# Reading the interface between a minibinder and a prevent-host-death protein

Target, a prevent-host-death protein from Actinomycetes: MSLVADYGSFTDARNHLKDVLDATARGRTVTVRRDEQLTAVLPAEKLRTFFFRTVSPRVEVFKEGEVVVALMKDRPFVSEGSDVNEALDDLALSLREYAEDWEDRLQHAPNHANAWALVQLVKLSTDEQLLEWLDHGGE

Starting minibinder, 66 residues: MARALDIFLRYIARKVIEGELRLEDARRFAVYMGRRSGLRTPEALRQMLERFEELLVEEYEEYRRQ

Backbone model:
Amino acid sequence: MSLVADYGSFTDARNHLKDVLDATARGRTVTVRRDEQLTAVLPAEKLRTFFFRTVSPRVEVFKEGEVVVALMKDRPFVSEGSDVNEALDDLALSLREYAEDWEDRLQHAPNHANAWALVQLVKLSTDEQLLEWLDHGGE
Amino acid sequence: MARALDIFLRYIARKVIEGELRLEDARRFAVYMGRRSGLRTPEALRQMLERFEELLVEEYEEYRRQ
């Protein structure tokens, strides 16, 4: 059973783009149907903060000899640096590279299919916001 | 091999032994992280995967003793 879209076609949404953006500025989600696809348009910052609270970074930081290691549990990310800031900066860079790889080719692989929310969080975050998420995300 | 990569390989080996990650998926994660860590040649990646196999054995022995 399909939802009834706010705009039933690409052309209808295109002709009313200002109305779409105005509605989302007021905090609404606008739906657009294009052929068999239903698309949602929503405020990027609301989506980012939703993922900030719901996607857990599960970062463990510890020293191993003279390096600081940052490990994201349950995900294939590890980094190192001479201090915590360097390790977290490197981890954030890894996440950005992964998000690009995910969009290019990994999203169809079974072990990567469940990373959609993480990738959206990464793409919607500034560097500062991503580092804040590594520290405080997921609650 | 970088120390962080070795720590990661041990982590995913433990996840495989504990039944929380399929071996095939773990190998794919290992290859991904190896390439990101600068392992660019087939020989370097093969050596990394040999190290991963060693870590699987070590983690299995540790798991069995519990």

The site had two adjoining parts. Binder helix 1 lay across the target's strands, on a largely hydrophobic surface of Phe62, Val69, Leu71 and Val78 bordered by Glu64 and Glu80. Binder helix 2 reached a target helix carrying Glu97, Tyr98 and Asp101, and a loop carrying Asn111 and His112. Both helices met the target loop that includes Lys73, Asp74 and Pro76. Residues named here with numbers from 62 upward are the target's, and the rest are the binder's.

All structures and binding outcomes here were computed, not measured. Each trial edited the best design so far, called the template, and was compared with it.

## The strand surface and its neighbouring loop

Trial 1 changed arginine 3 to proline and methionine 33 to glutamine, and computed binding went up sharply. Arg3 had hydrogen-bonded to the backbone of target Glu64, whereas Pro3 rested against Val67. Gln33 exchanged methionine's contact with Pro76 for packing on Val78 and a hydrogen bond to its backbone. Proline often suits a helix's first turn, and an amide can satisfy exposed backbone, so either edit may have helped. Both entered the template.

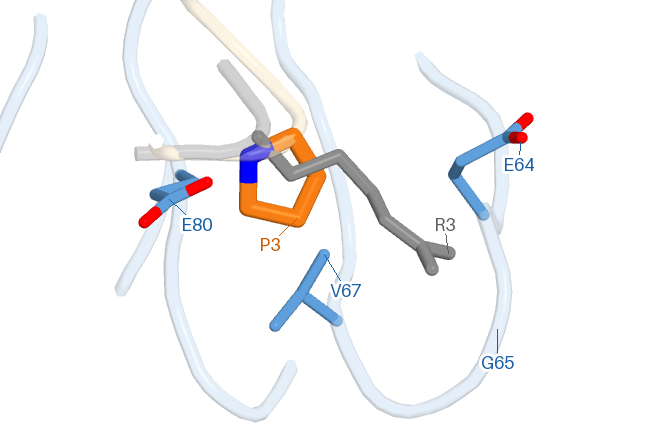
Arginine 3 to proline, with the old side chain in gray, the new one in orange, and target Glu64, Val67 and Glu80 in blue. Throughout, dashed lines are the polar contacts of just the one model drawn; some don't hold up in repeat predictions, and the text doesn't count them.

Trial 2, isoleucine 7 to threonine with glutamine 33 to valine, was predicted to impair binding severely. The binder could not be placed reliably, leaving only the old contacts to reason from. Ile7 had covered target Phe62, Glu64 and Val69, a patch that may disfavor a hydroxyl, and valine could not supply glutamine's hydrogen bond. Neither edit was kept.

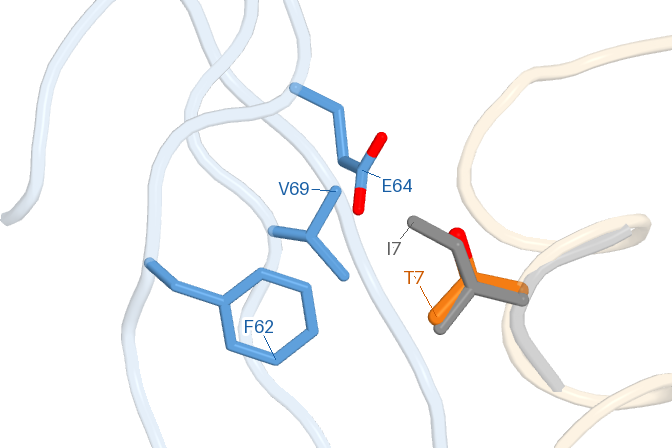
Isoleucine 7 to threonine, beside target Phe62, Glu64 and Val69.

In trial 3, alanine 2 to tyrosine and tyrosine 11 to serine sent computed binding far down, with no dependable model of the complex. Ala2 had only grazed target Glu80, but Tyr11 had lain against Leu71, Lys73 and Pro76 and bonded to the Lys73 backbone. Serine was probably too short to do this, although the added bulk at position 2 could also have mattered. The template stood.

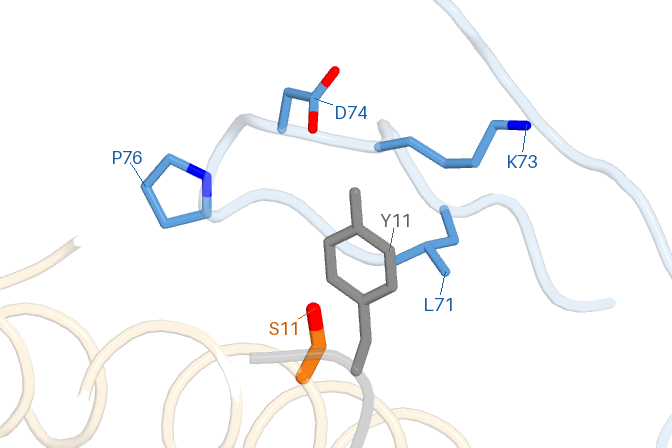
Tyrosine 11 to serine, with target Leu71, Lys73, Asp74 and Pro76.

Trial 4 changed serine 37 to phenylalanine, which was predicted to improve binding greatly. Serine had made no lasting contact, while the ring packed against target Val78 and Glu80. Gln33 lost its hold on Val78, suggesting that covering this strand with a large hydrophobic group was worth more than that hydrogen bond. Phe37 was carried forward.

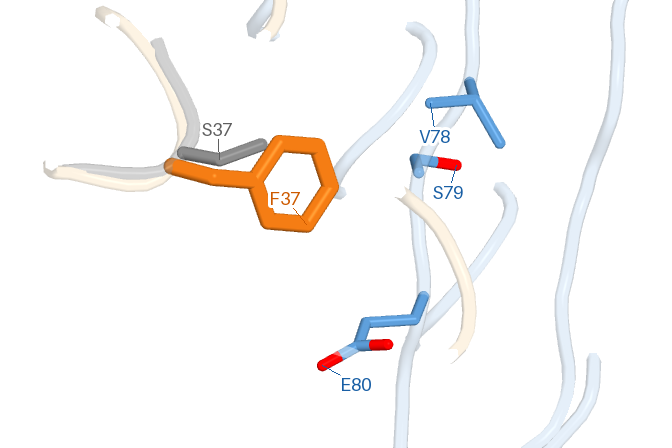
Serine 37 to phenylalanine, next to target Val78, Ser79 and Glu80.

With glutamine 33 to serine in trial 5, computed binding went down steeply, and the edit was dropped. Gln33 had by now only brushed target Pro76, Phe77 and Val78, and serine brushed Pro76 alone. Binder Tyr11 also lost its backbone hydrogen bond, which in this template went to Asp74. These modest changes did not fully explain so large a loss.

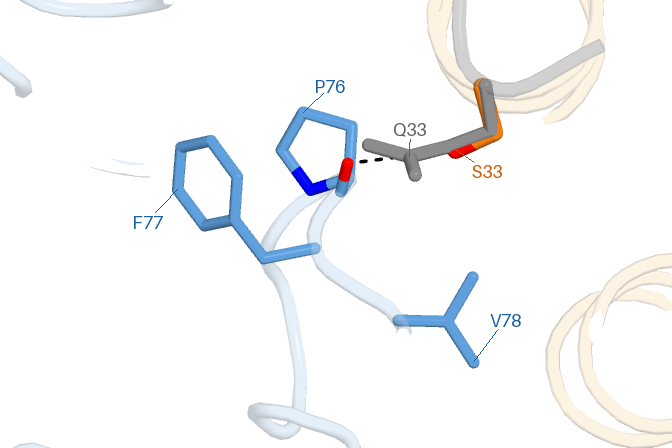
Glutamine 33 to serine, near target Pro76, Phe77 and Val78.

Trial 6 combined tyrosine 11 to isoleucine with tyrosine 32 to histidine and was predicted to impair binding heavily. Ile11 still touched target Leu71 and Pro76 but gave up Lys73 and the bond to the Asp74 backbone. Tyr32 had packed against Tyr98 and hydrogen-bonded to Asp101, while His32 found no stable partner. Either loss could have been costly, and both tyrosines stayed.

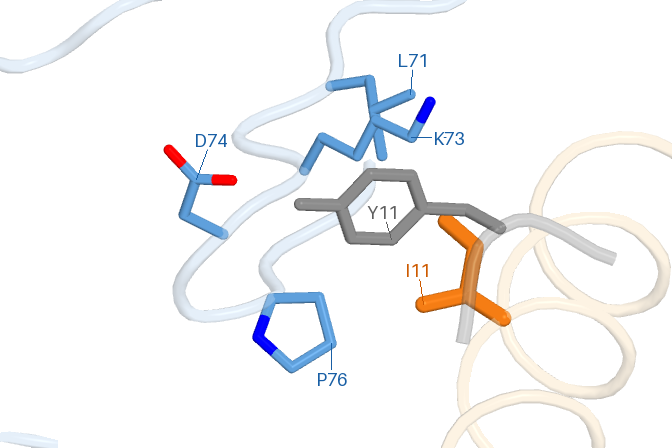
Tyrosine 11 to isoleucine, among target Leu71, Lys73, Asp74 and Pro76.

Isoleucine 7 to alanine and methionine 48 to leucine, in trial 7, left computed binding about level. Ala7 retained target Phe62 but no longer reached Glu64 or Val69, and position 48, on helix 3, had no regular contact in either form. Isoleucine's full bulk therefore seemed dispensable. The template was unchanged.

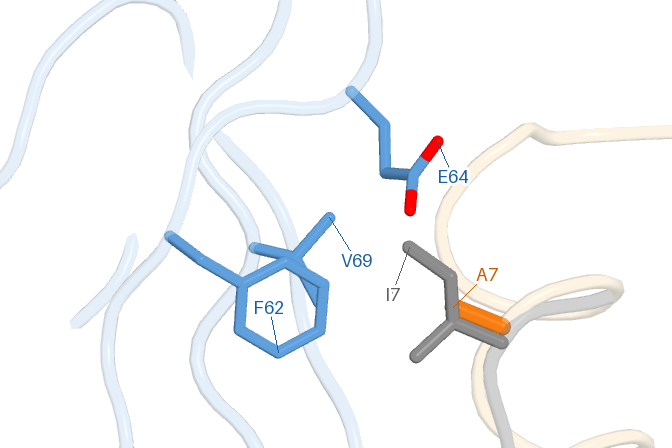
Isoleucine 7 to alanine, facing target Phe62, Glu64 and Val69.

Trial 8 took alanine 4 to leucine and phenylalanine 37 to tyrosine. Computed binding went down a long way, no trustworthy placement emerged, and both edits were discarded. Ala4 had sat against target Val69 and Glu80, close enough for its own backbone to hydrogen-bond to Glu80. Leucine may have crowded that approach, or the new hydroxyl at position 37 may have fitted poorly beside Val78 and Glu80.

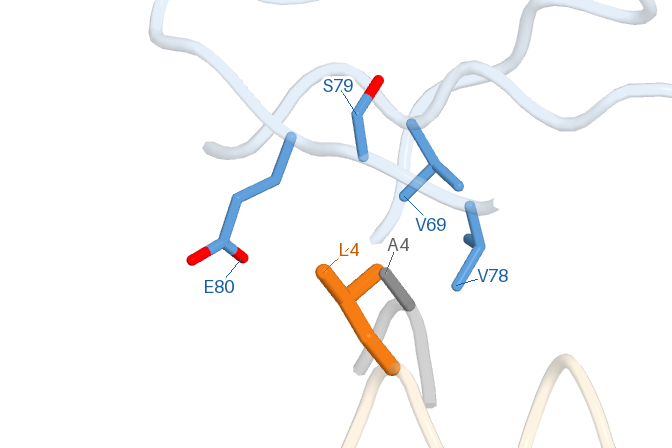
Alanine 4 to leucine, with target Val69, Val78, Ser79 and Glu80.

Trial 9 paired alanine 4 to valine with tyrosine 32 to alanine, and was predicted to impair binding drastically. The binder's position was again uncertain. Valine is wider than alanine and less comfortable in a helix, while Ala32 lacked the ring and hydroxyl that had met target Tyr98 and Asp101. The two effects could not be separated, and neither edit was retained.

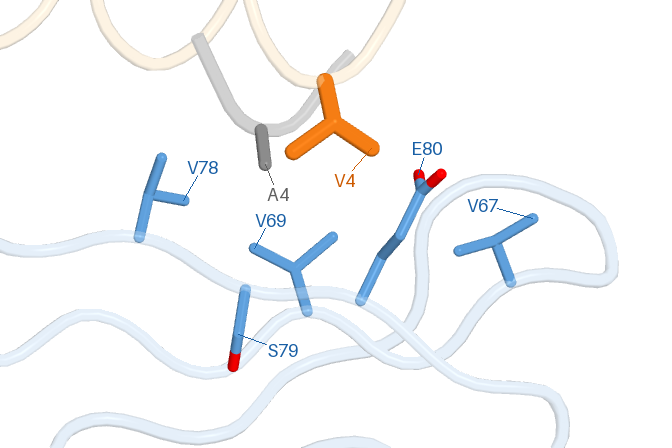
Alanine 4 to valine, near target Val67, Val69, Val78 and Glu80.

## The target helix and the binder's periphery

In trial 10, phenylalanine 29 to glutamate and arginine 36 to phenylalanine brought computed binding down. Glu29 replaced the ring's packing with a salt bridge to target Arg75 and hydrogen bonds to Asn111 and His112. Phe36 lay against Phe77, Ser94 and Glu97 but forfeited arginine's salt bridges to Asp90 and Glu97. Binder Arg35 picked up bridges to Glu97 and Asp101 while nearing the like-charged Arg105. The new contacts apparently did not repay the old, so the template stayed.

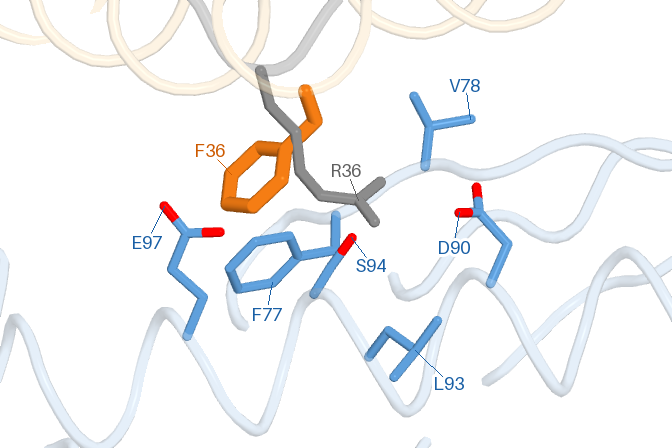
Arginine 36 to phenylalanine, with target Phe77, Asp90, Ser94 and Glu97.

Trial 11, arginine 22 to lysine, made no appreciable difference to computed binding. Neither residue engaged the target consistently from this binder loop, and the positive charge was conserved. Arg22 remained.

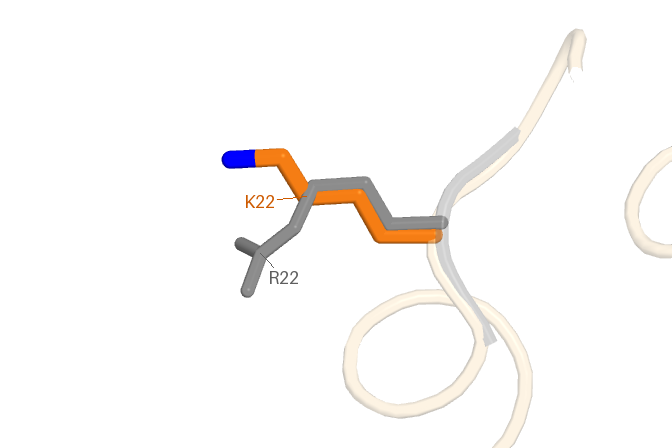
Arginine 22 to lysine, with no target residue near enough to draw.

## Helix 1 along the strands

Trial 12 changed isoleucine 7 to valine and tyrosine 11 to histidine, and computed binding went up. Val7 kept target Phe62 and Glu64 but released Val69. His11 packed against Leu71 and Lys73, let go of Pro76, and bonded to the backbone of Lys73 instead of Asp74. Binder Lys15 gained a bond to the Lys73 backbone and a salt bridge to Asp74, and Gln33 bonded to the Pro76 backbone. The smaller pair may have let polar groups settle against the loop. Both edits joined the template.

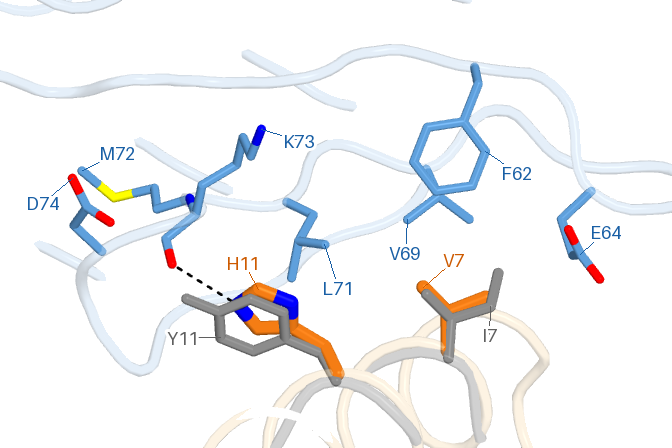
Tyrosine 11 to histidine and isoleucine 7 to valine, with target Phe62, Glu64, Leu71, Lys73 and Asp74.

Proline 3 to glutamate, trial 13, was predicted to impair binding. Glu3 still touched target Val67, but put a negative charge beside Glu64. Lys15 and Gln33 also lost their polar links to the target loop. Repulsion was a plausible cause, perhaps along with losing proline's rigidity, and Pro3 stayed.

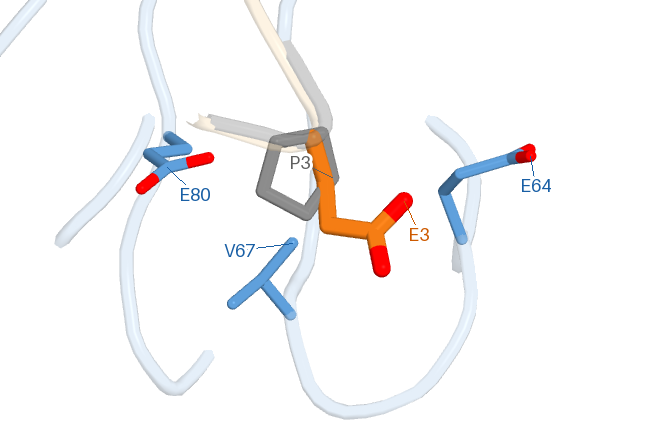
Proline 3 to glutamate, beside target Glu64, Val67 and Glu80.

After valine 7 to tyrosine and phenylalanine 8 to leucine in trial 14, computed binding went down markedly. Tyr7 kept target Phe62 and reached Leu71 in place of Glu64, while Leu8 touched Pro76 and Val78 as phenylalanine had. Binder Lys15 lost both loop interactions, and Phe29 lost Asn111. Redistributing bulk may have altered how the binder sat. Both edits were set aside.

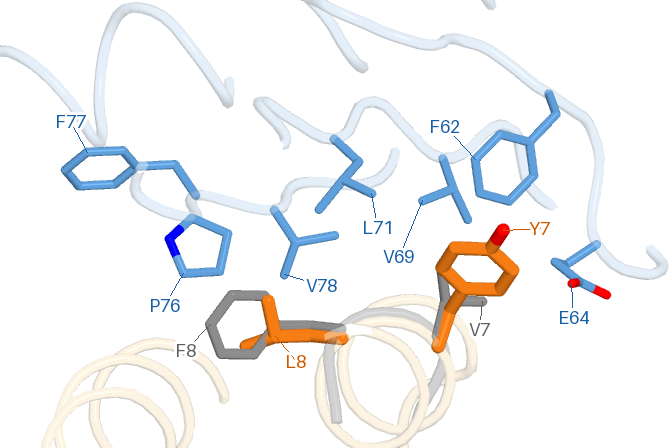
Valine 7 to tyrosine and phenylalanine 8 to leucine, with target Phe62, Leu71, Pro76 and Val78.

## Helix 2 and the target loops

Trial 15 changed aspartate 25 to tyrosine and phenylalanine 29 to aspartate, and computed binding held roughly steady. Tyr25 lay against target Asn111, as aspartate had. Asp29 kept Pro76 but lost the ring's contacts with Asn111 and His112. Binder Arg28 gained a hydrogen bond to Asn111, while Lys15 lost its bridge to Asp74. Gains and losses may have cancelled, and the template did not change.

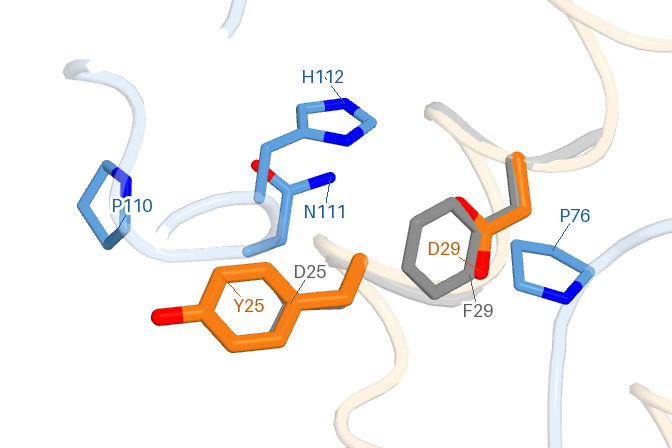
Phenylalanine 29 to aspartate and aspartate 25 to tyrosine, near target Pro76, Pro110, Asn111 and His112.

Tyrosine 32 to leucine with arginine 36 to valine, in trial 16, was predicted to impair binding severely. No reliable arrangement was obtained. The aliphatic replacements could offer neither Tyr32's hydrogen bond to target Asp101 nor Arg36's salt bridges to Asp90 and Glu97, which probably left this acidic helix short of partners. Neither was adopted.

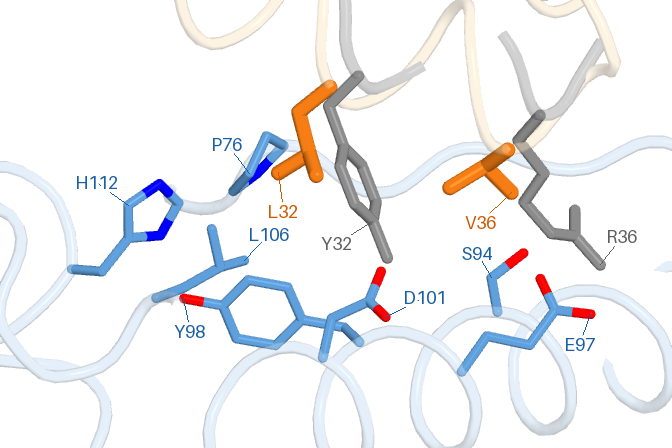
Arginine 36 to valine and tyrosine 32 to leucine, facing target Ser94, Glu97, Tyr98 and Asp101.

Trial 17 took phenylalanine 8 to methionine and glutamine 33 to methionine, and computed binding went down. Met8 preserved the contacts with target Pro76 and Val78. Met33 packed against Phe77 and Val78 but lacked glutamine's bond to the Pro76 backbone, and Lys15 lost its links to Lys73 and Asp74. Extra packing seemingly failed to offset the polar losses, so the template was kept.

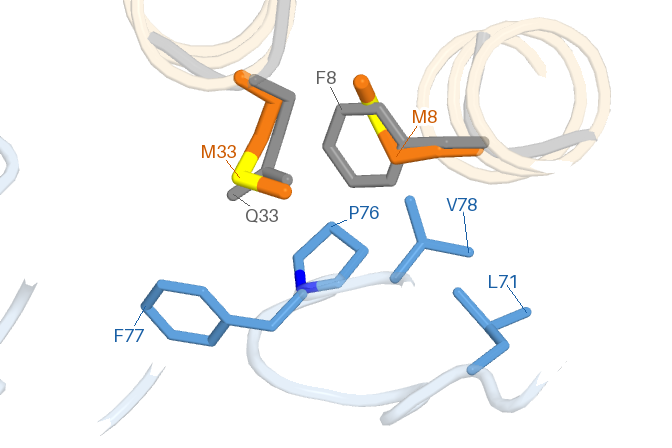
Phenylalanine 8 to methionine and glutamine 33 to methionine, with target Leu71, Pro76, Phe77 and Val78.

Trial 18 tested phenylalanine 29 to aspartate alone, which was predicted to impair binding and was not kept. Asp29 still touched target Pro76 and now hydrogen-bonded to Asn111 and His112 instead of packing against them, while Lys15 lost its salt bridge. Those bonds may not have covered the cost of stripping water from a carboxylate. Comparison with trial 15 suggested that Tyr25 had compensated there.

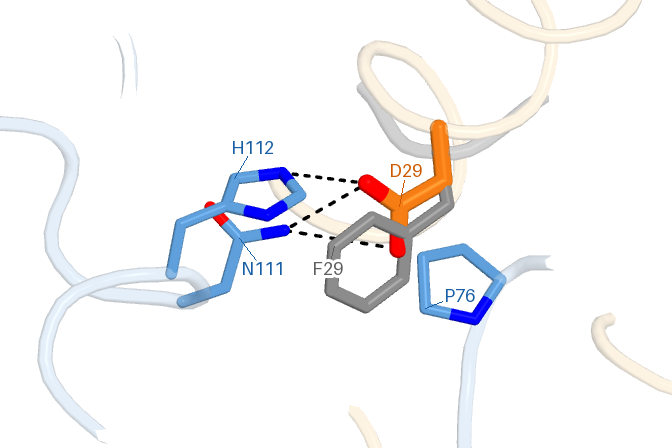
Phenylalanine 29 to aspartate, beside target Pro76, Asn111 and His112.

In trial 19, aspartate 25 to tyrosine and glutamine 33 to methionine moved computed binding down. Tyr25 added target Pro110 to the Asn111 contact. Met33 traded the backbone hydrogen bond for packing against Pro76 and Val78, and Lys15 lost its bond to Lys73. As in trial 17, methionine was a plausible culprit, though it was never tested alone. Neither edit was carried forward.

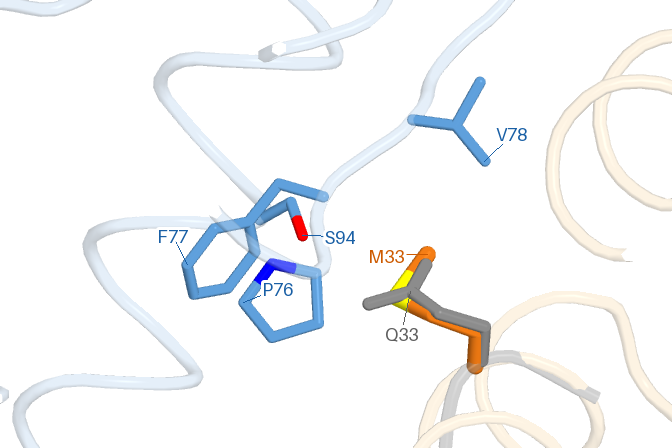
Glutamine 33 to methionine, near target Pro76, Phe77, Val78 and Ser94.

## The interface as a whole

The best design was the template from trial 12, with computed binding far above that of the start. It differed by Pro3, Val7, His11, Gln33 and Phe37.

Final sequence: MAPALDVFLRHIARKVIEGELRLEDARRFAVYQGRRFGLRTPEALRQMLERFEELLVEEYEEYRRQ

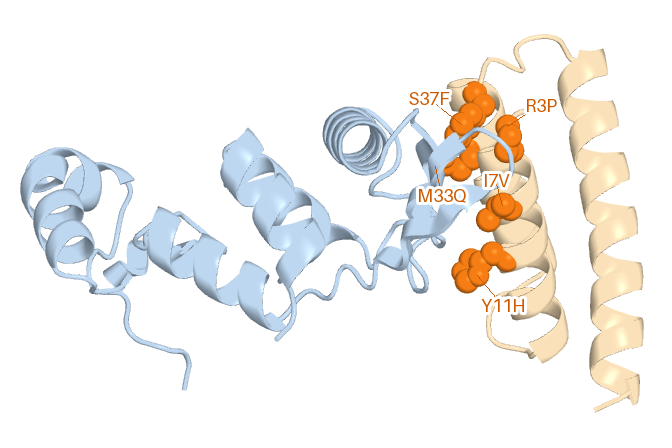
The final complex, with the target in pale blue, the binder in pale orange, and side chains that differ from the start as orange spheres.

On the target's strands, the predictions favored hydrophobic side chains of fitting size: Pro3 against Val67, a small Ala4 beside Val69 and Glu80, a modest aliphatic residue at position 7 on Phe62, and Phe8 and Phe37 around Val78. Phe37 was the only gain traced to a single edit. Along the loop from Lys73 to Pro76, they favored polar side chains able to reach the backbone, supplied by binder His11, Lys15 and Gln33, with Lys15 also pairing with Asp74. On the remaining surface they favored a ring at position 29 against Pro76, Asn111 and His112, a tyrosine at 32 for Tyr98 and Asp101, and an arginine at 36 for Asp90 and Glu97.

Single edits argued against glutamate at binder position 3, aspartate at 29 and serine at 33. Paired edits, with less certainty, argued against enlarging Ala4, putting threonine or tyrosine at 7, replacing the rings at 8 or 11 with nonaromatic residues, or giving up Tyr32 or Arg36. Overall, predicted binding was strongest when close hydrophobic packing on the strands left the polar contacts with the loop and the acidic helix intact.